Nanobody mutations against ejaculatory bulb-specific protein 3

An arginine stood out from one helix of the target, a long, positively charged side chain set between an aspartate and a leucine. The target was ejaculatory bulb-specific protein 3 from Anabrus simplex, and the binder was a 120-residue nanobody. Every structure and every effect on binding described here was predicted by computation, and none was measured.

Target sequence: MSRTAVLCVVLAVLGLTSAEDKYTDKYDSIDLKGVLTNDRLRNLYVNCLLGTVTKCPEDVKALKSILPEALETNCAKCSEKQKQTMREIAVYLKKNHPADFEKLAEKYDPDGIYRARHPEI

Starting nanobody: DVQLVESGGGLVQAGGSLGLSCAASGTRFIYADMGWYRQAPGKQREMVATSLIDGSTNYADSAKGRFTISRDNAKNTVYLQMNSLKPEDTAVYYCNYDMLTNRDGSESYWGQGTQVTVSS

Here is the predicted structure of the unmutated complex.
Amino acid sequence: MSRTAVLCVVLAVLGLTSAEDKYTDKYDSIDLKGVLTNDRLRNLYVNCLLGTVTKCPEDVKALKSILPEALETNCAKCSEKQKQTMREIAVYLKKNHPADFEKLAEKYDPDGIYRARHPEI
Amino acid sequence: DVQLVESGGGLVQAGGSLGLSCAASGTRFIYADMGWYRQAPGKQREMVATSLIDGSTNYADSAKGRFTISRDNAKNTVYLQMNSLKPEDTAVYYCNYDMLTNRDGSESYWGQGTQVTVSS
């Protein structure tokens, strides 16, 4: 039955292409909101993201590597937890550390695309 | 809780070298300033070297040029390479992790200490 054999091949091909492309969840256990309430940790995170320091924690290196794509694509490859975390961090920084927020926004959201999609920021 | 495990102490002749290591157990990510301190009999504990989370390092005058602190964040481990050792370096060496926490907090953890003896 050629139709039965074709269906099996089609399903196999679809199975080979079915993996969803997502960012790693390796760092999802970090309490990033808590980290930002420590001045030394927040400054390290911001300086690492801005590129003004070279020795960075592993989670910040990972964040730095994905952040341009995440902001451009409205976090298309993020989990729901990661999407919520990114919005919460942006709100917190804009309210409490606006100078740092503006430097990061100039570097990572220069056209304001992410901020236009998230008016709560 | 965080437990610190020191190793590498021992007996060495003056002019020799010794490497210390200290690993933190059970944690996935450590945001800490790390350091090595020492205490000789009848003396107060003193800083030898520190490695701050931002990558900066500090050395006691007695250690500069002879000792090198380094850290491996992926392994949660701090190292002290001690070269050109002198009898006055004889002490119990302690590692310290000063863990940064939320709301500008910190929690300090100390190892049990490892004996370094430098014979003349």
């Amino acid at each position: 039955m050629s139709r039965t054999a074709v269906l099996c091949v089609v399903l196999a091909v679809l199975g080979l292409t079915s993996a969803e492309d997502k960012y790693t969840d390796k760092y999802d256990s970090i309490d990033l909101k808590g980290v930002l309430t420590n001045d030394r940790l927040r400054n390290l995170y911001v300086n690492c993201l801005l590129g003004t320091v070279t020795k960075c924690p592993e989670d910040v290196k990972a964040l730095k590597s994905i952040l341009p794509e995440a902001l451009e694509t409205n976090c298309a490859k993020c989990s729901e937890k990661q999407k919520q975390t990114m919005r919460e961090i942006a709100v917190y920084l804009k309210k409490n550390h606006p100078a740092d927020f503006e430097k990061l926004a100039e570097k990572y959201d220069p056209d304001g695309i992410y901020r236009a999609r998230h008016p709560e920021i | 809780d965080v437990q610190l495990v020191e190793s590498g102490g021992g007996l060495v002749q003056a002019g020799g070298s010794l490497g210390l290591s200290c690993a933190a157990s059970g944690t996935r990510f450590i945001y800490a300033d790390m350091g090595w301190y020492r205490q000789a009999p009848g003396k107060q504990r003193e800083m030898v070297a520190t490695s701050l989370i931002d990558g900066s390092t500090n050395y006691a005058d007695s250690a500069k040029g002879r000792f090198t602190i380094s850290r491996d964040n992926a392994k949660n481990t701090v190292y002290l390479q001690m070269n050109s050792l002198k009898p006055e370096d004889t002490a119990v060496y302690y590692c310290n992790y000063d863990m940064l926490t939320n709301r500008d907090g910190s929690e300090s953890y100390w190892g049990q200490g490892t004996q370094v003896t430098v014979s003349s």

Residues were numbered sequentially along each chain, with no antibody scheme. The arginine was R40, on a helical stretch of the target that included D39, L41, L44 and Y45. Nearby lay the target's G34, V35, T37, E58 and D59, also helical, and its loop residues Y27, I30, N38, K55 and P57.

In the starting model, the binder's CDR1 placed F29 against target Y27 and I30, Y31 among target V35, L41, Y45 and D59, and D33 in a salt bridge with target R40. From CDR2, I53 touched target L44. In CDR3, L100 lay against target R40 and L41, and residues 101 to 105 ran along the target from G34 to D39, largely through backbone hydrogen bonds. All mutations were in the nanobody. Each variant was made from the working design, the best so far, and compared with it.

The first variant, Y31A with I53F, was predicted to bind far worse. It had no reliable bound model, so only the former contacts could be read. The binder's tyrosine had rested its ring on target V35 and L41 and hydrogen-bonded to Y45 and D59, which alanine's methyl group could not reproduce. Phenylalanine also added bulk where I53 had met target L44. Either change could have contributed.

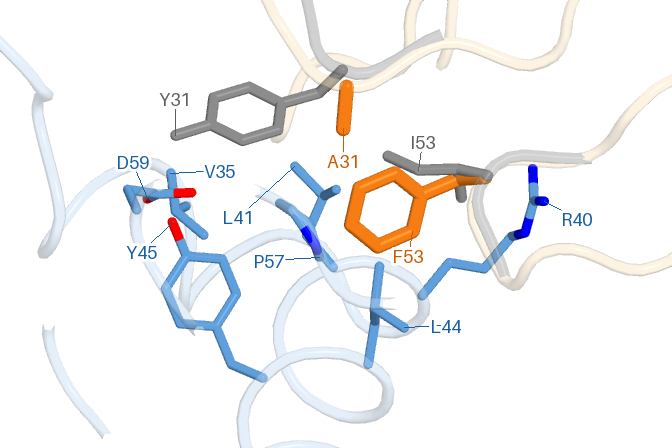
Y31A and I53F laid onto the earlier pose near target V35, L41, L44, Y45 and D59, with old side chains in gray, new ones in orange and target residues in blue. In every panel, a dashed line is a polar contact in that particular model; some don't hold up in repeat predictions, and the text doesn't count them.

L100V with R103Y ranked far worse, and its placement on the target was uncertain. The binder's L100 had covered target R40 and L41, and valine, shorter and branched closer to the backbone, may not have reached them. Its R103 had bonded to target T37 through the main chain, so that contact said little about the effect of a tyrosine.

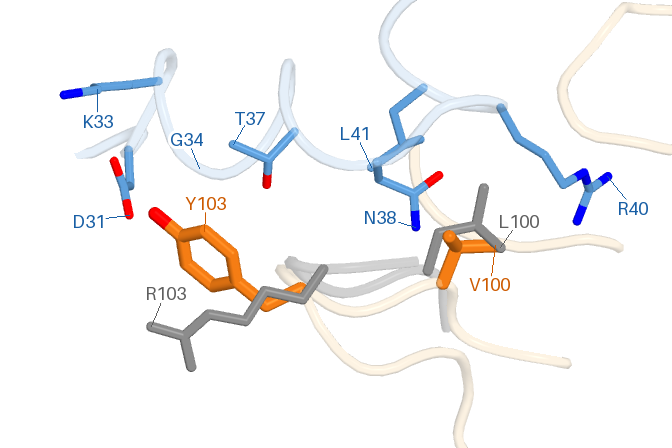
L100V and R103Y with target G34, T37, N38, R40 and L41.

The combination of D33V and R103F was computed to be highly unfavorable. No dependable complex emerged. Valine removed the carboxylate that had paired with target R40, leaving a nonpolar group where the arginine had found an opposite charge. That was a plausible cause, although the aromatic ring at binder position 103 was not tested separately.

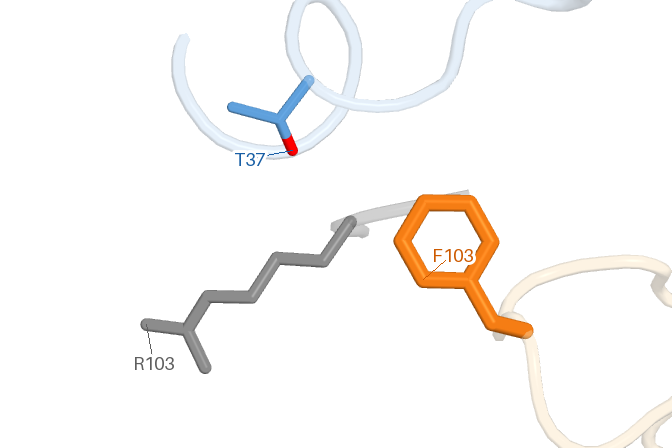
R103F laid onto the earlier pose beside target T37.

With Y31A and L100P, the nanobody was expected to be a much weaker binder. The prediction did not settle on a binding mode. Both original side chains had touched target L41, so this variant withdrew cover from that leucine twice over. Proline also restricts the backbone and might have bent CDR3 just ahead of its hydrogen-bonding stretch.

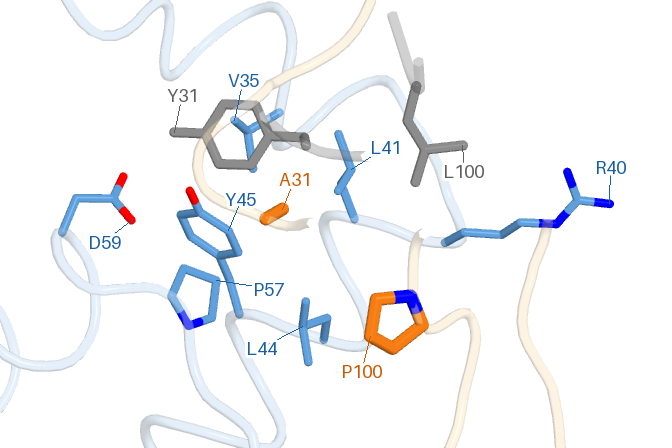
Y31A and L100P with target V35, R40, L41, Y45 and D59.

R28I with Y31G was predicted to bind worse. Glycine only grazed target L41, and the hydrogen bonds to target Y45 and D59 were gone. The binder's new I28 reached target I30, and its I53 gained target L41, but F29 left target I30 and D104 lost its main-chain bond to target T37. The added nonpolar contacts apparently did not make up for these losses. The contacts did not explain why this glycine variant suffered less than those with alanine.

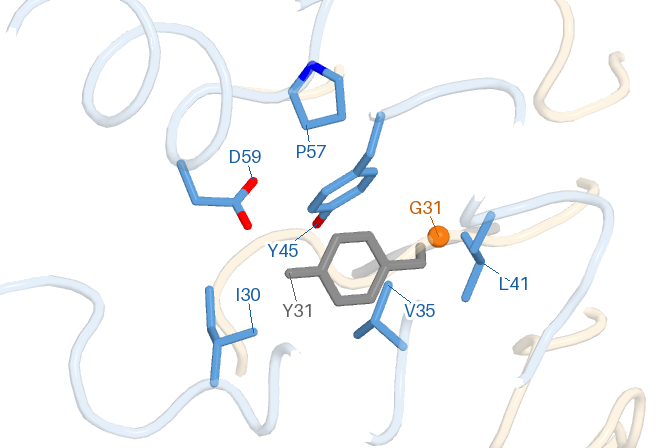
Y31G with target V35, L41, Y45 and D59.

A variant carrying D54Y and L100F ranked much worse and could not be positioned with confidence. The binder's D54 had only brushed target L44 and K55, leaving little basis for judging tyrosine there. Phenylalanine kept position 100 hydrophobic, but its rigid ring may have fitted poorly against target R40 and L41. Together with the valine and proline variants, this suggested a need for leucine's shape, though each had a second mutation.

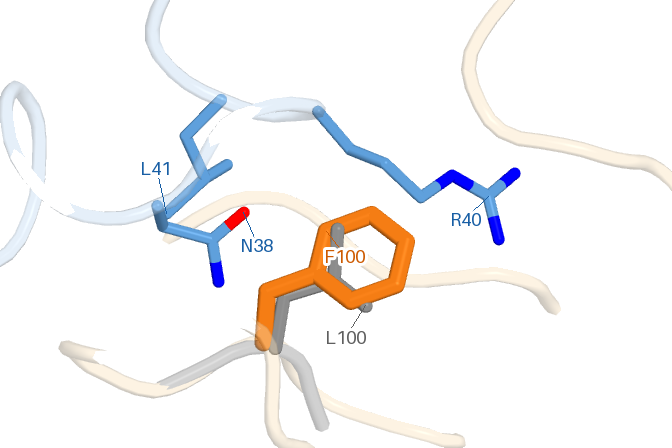
L100F with target N38, R40 and L41.

R28I, M34V and N102G together left predicted binding about unchanged. Binder positions 28 and 34 had no consistent contact with the target before or after. N102 had rested on target G34, whereas glycine only skimmed G34 and T37, and the binder's F29 again lost target I30. Those contacts therefore seemed dispensable. R28I being tolerated here also pointed toward Y31G as the cause of the earlier decline. The starting sequence remained the working design.

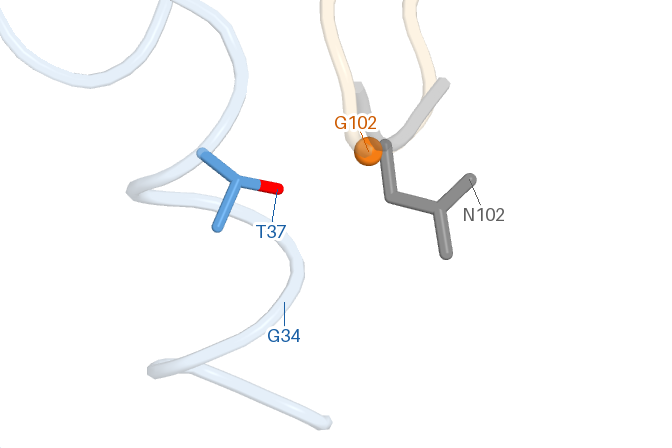
N102G with target G34 and T37.

Mutating CDR2 with I53R and D54M was computed to be strongly unfavorable. The resulting complex was too uncertain to interpret. The binder's I53 had made a nonpolar contact with target L44, and arginine brought a positive charge to a surface already bordered by target R40 and K55. Methionine meanwhile removed a negative charge near K55, so an electrostatic mismatch was one possible explanation.

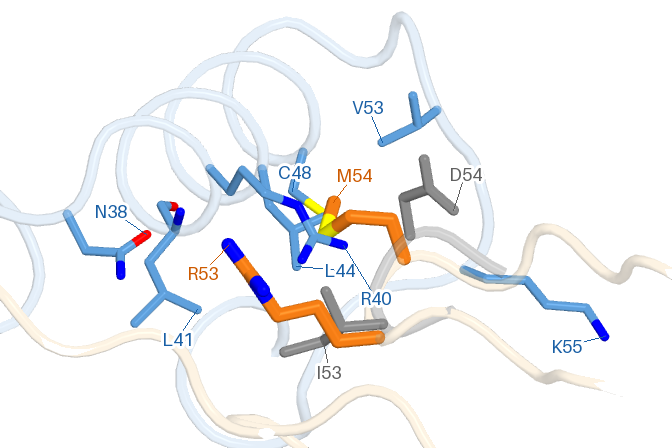
I53R and D54M laid onto the earlier pose near target R40, L41, L44 and K55.

The triple mutant Y31A, G55R and N102D was expected to be a far weaker binder. It yielded no trustworthy arrangement on the target. Once more the ring and hydroxyl at binder position 31 were missing. The binder's G55 had lain at the edge of target K55, where arginine might be repelled, and aspartate added a charge at the contact with target G34. The three effects could not be separated.

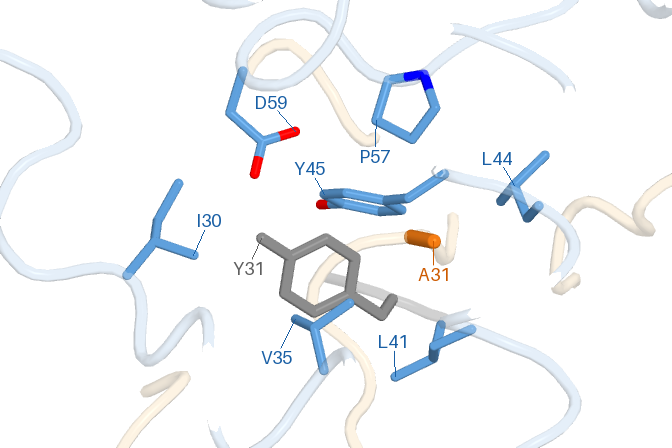
Y31A with target V35, L41, L44, Y45 and D59.

Y31M, R103T and G105Q gave a variant that ranked far worse, with no clear bound position. Methionine could offer nonpolar bulk to target V35 and L41 but could not replace the hydroxyl's bonds to Y45 and D59. Binder residues 103 and 105 had bonded through their backbones to target T37 and N38. Replacing a flexible glycine could have disturbed that geometry as well.

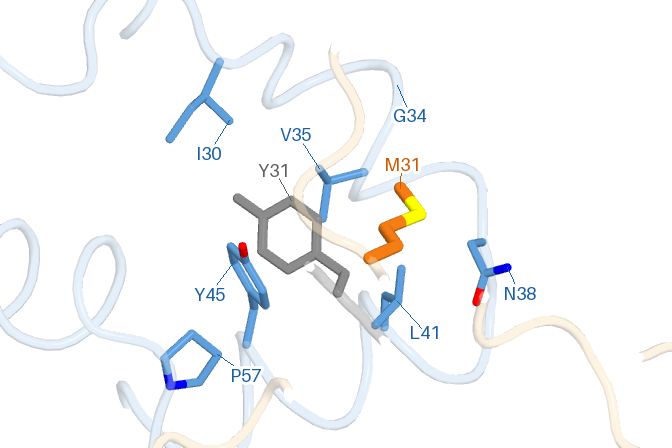
Y31M with target V35, L41, Y45 and P57.

R28S with Y31H was predicted to bind better. Histidine stayed against target L41 and Y45 and kept the hydrogen bonds to Y45 and D59, although its smaller ring gave up close packing with V35 and D59. Serine, like the arginine before it, made no lasting contact. Elsewhere, the binder's I30 gained target D59, I53 gained target P57, and R103 added a main-chain bond to the backbone of target T37, while F29 lost target I30.

Unlike alanine, glycine or methionine, histidine preserved both a ring and strong hydrogen-bonding ability, and its compactness may have let the neighboring residues settle closer. Its contribution was not isolated from that of serine. Both mutations were carried into the new working design.

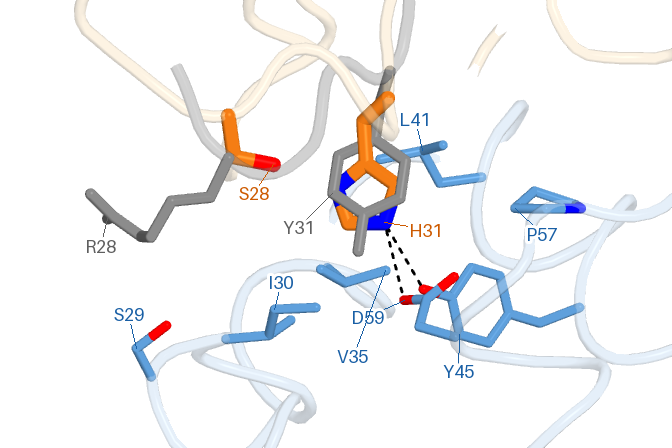
Y31H and R28S with target I30, V35, L41, Y45 and D59.

On that background, I30Y, G55A and D104K were computed to be very unfavorable. No convincing complex was obtained. The binder's I30 had sat against target I30 and D59, where tyrosine may have been too large, and alanine added a methyl near target K55. Lysine at binder position 104 might have seemed attractive, since D104 lay close to the like charge of target D39. However, D104 had also bonded to the backbones of target T37 and D39, and reversing its charge did not rescue this combination.

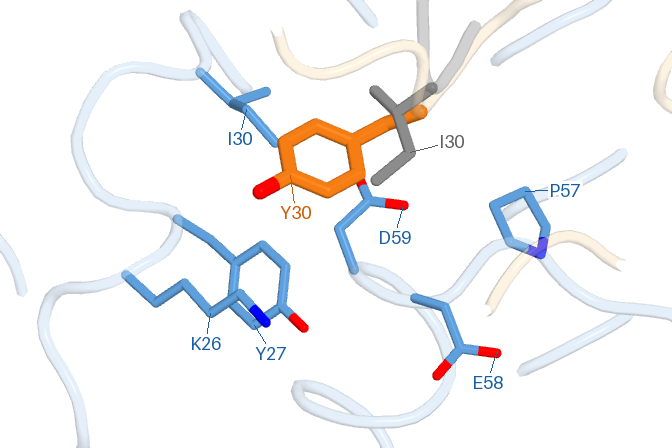
I30Y with target Y27, I30, E58 and D59.

I53T with N102H ranked far below the working design, and its binding mode was unresolved. The binder's I53 had by then spanned target L44 and P57, and the smaller, more polar threonine would probably cover them less well. Histidine put a ring beside target G34, which could also have interfered.

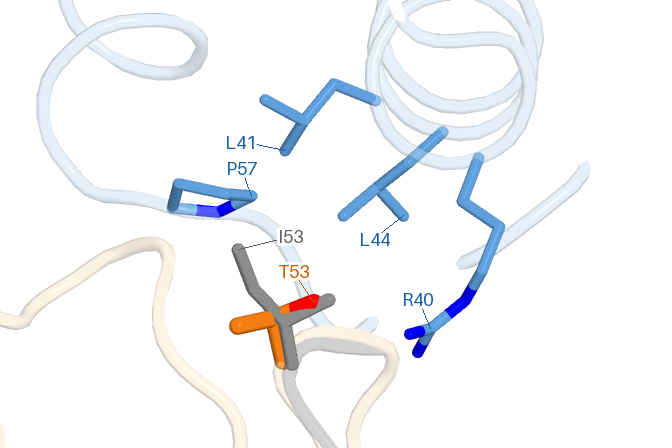
I53T laid onto the earlier pose near target R40, L41, L44 and P57.

With I30L, N102K and R103E, the nanobody was expected to be a stronger binder. Leucine kept the contacts with target I30 and D59 and extended them to Y27 and E58, perhaps because it branches farther from the backbone than isoleucine. K102 rested on target G34 as asparagine had. E103 retained one backbone hydrogen bond to target T37 but lost the bond between the two main chains, and the binder's D104 no longer lay against target N38.

The broader leucine contact was the most visible gain, but no variant tested it alone, and neither new charge formed a salt bridge. All three mutations joined the working design.

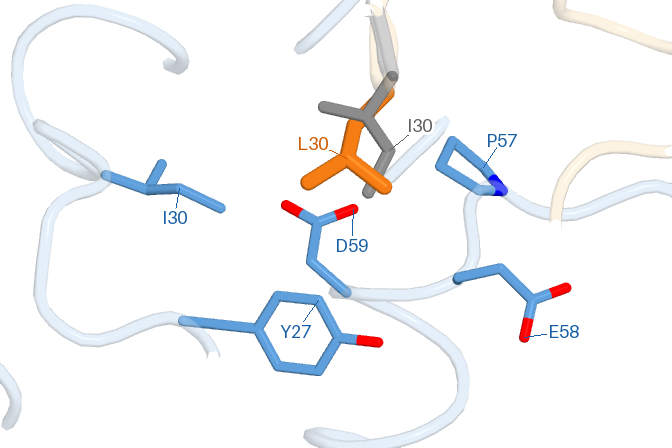
I30L with target Y27, I30, E58 and D59.

L30N, L52Q and E103S together were predicted to bind much worse. The model offered no secure placement. Asparagine is close to leucine in size, but its polar amide was probably a poor partner for target Y27 and I30. The binder's L52 had only marginally touched target R40, and E103 had used its backbone to reach target T37, so the old contacts gave little guidance on those two mutations.

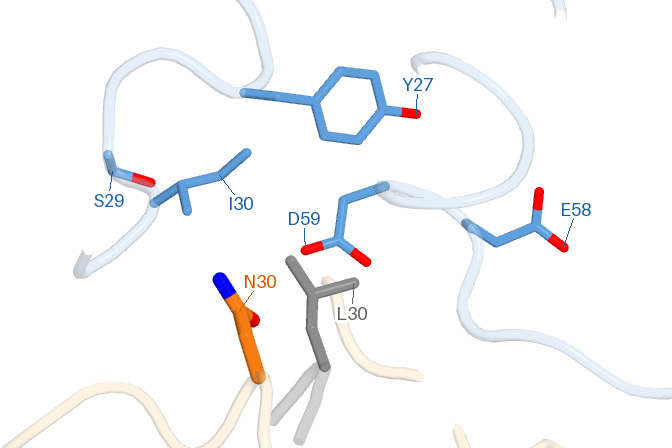
L30N with target Y27, I30, E58 and D59.

The best design overall carried R28S, I30L, Y31H, N102K and R103E. It ranked far better than the start, and its predicted interface was of moderate confidence. In that model, the binder's H31 also touched target V35, and framework residue A74 met target E58.

Final nanobody: DVQLVESGGGLVQAGGSLGLSCAASGTSFLHADMGWYRQAPGKQREMVATSLIDGSTNYADSAKGRFTISRDNAKNTVYLQMNSLKPEDTAVYYCNYDMLTKEDGSESYWGQGTQVTVSS

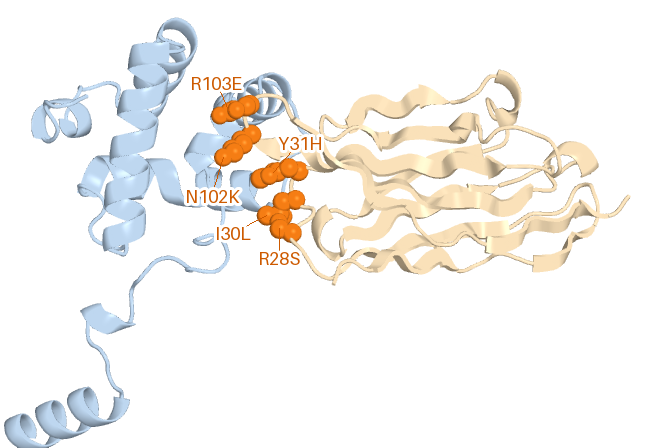
The final complex, with the target in pale blue, the binder in pale orange and the side chains that differ from the start as orange spheres.

Against this target, the predictions favored a hydrogen-bonding ring at binder position 31, lying on target L41 and bonding to Y45 and D59, with histidine in the best design. They favored aliphatic side chains around it: leucine at 30 for target Y27 and I30, isoleucine at 53 for target L44 and P57, and leucine at 100 for target R40 and L41. The better designs also kept the binder's D33 paired with target R40, and its CDR3 hydrogen-bonded along target T37, N38 and D39 with D104 and G105 intact. Binder position 28 accepted varied side chains, and 102 accepted asparagine, glycine or lysine.

The predictions disfavored variants that removed the ring at 31, put aromatic or polar groups at 30 or 53, replaced the leucine at 100, or dropped the acid at 33. Because every variant combined mutations, these preferences remained inferences, best supported at position 31.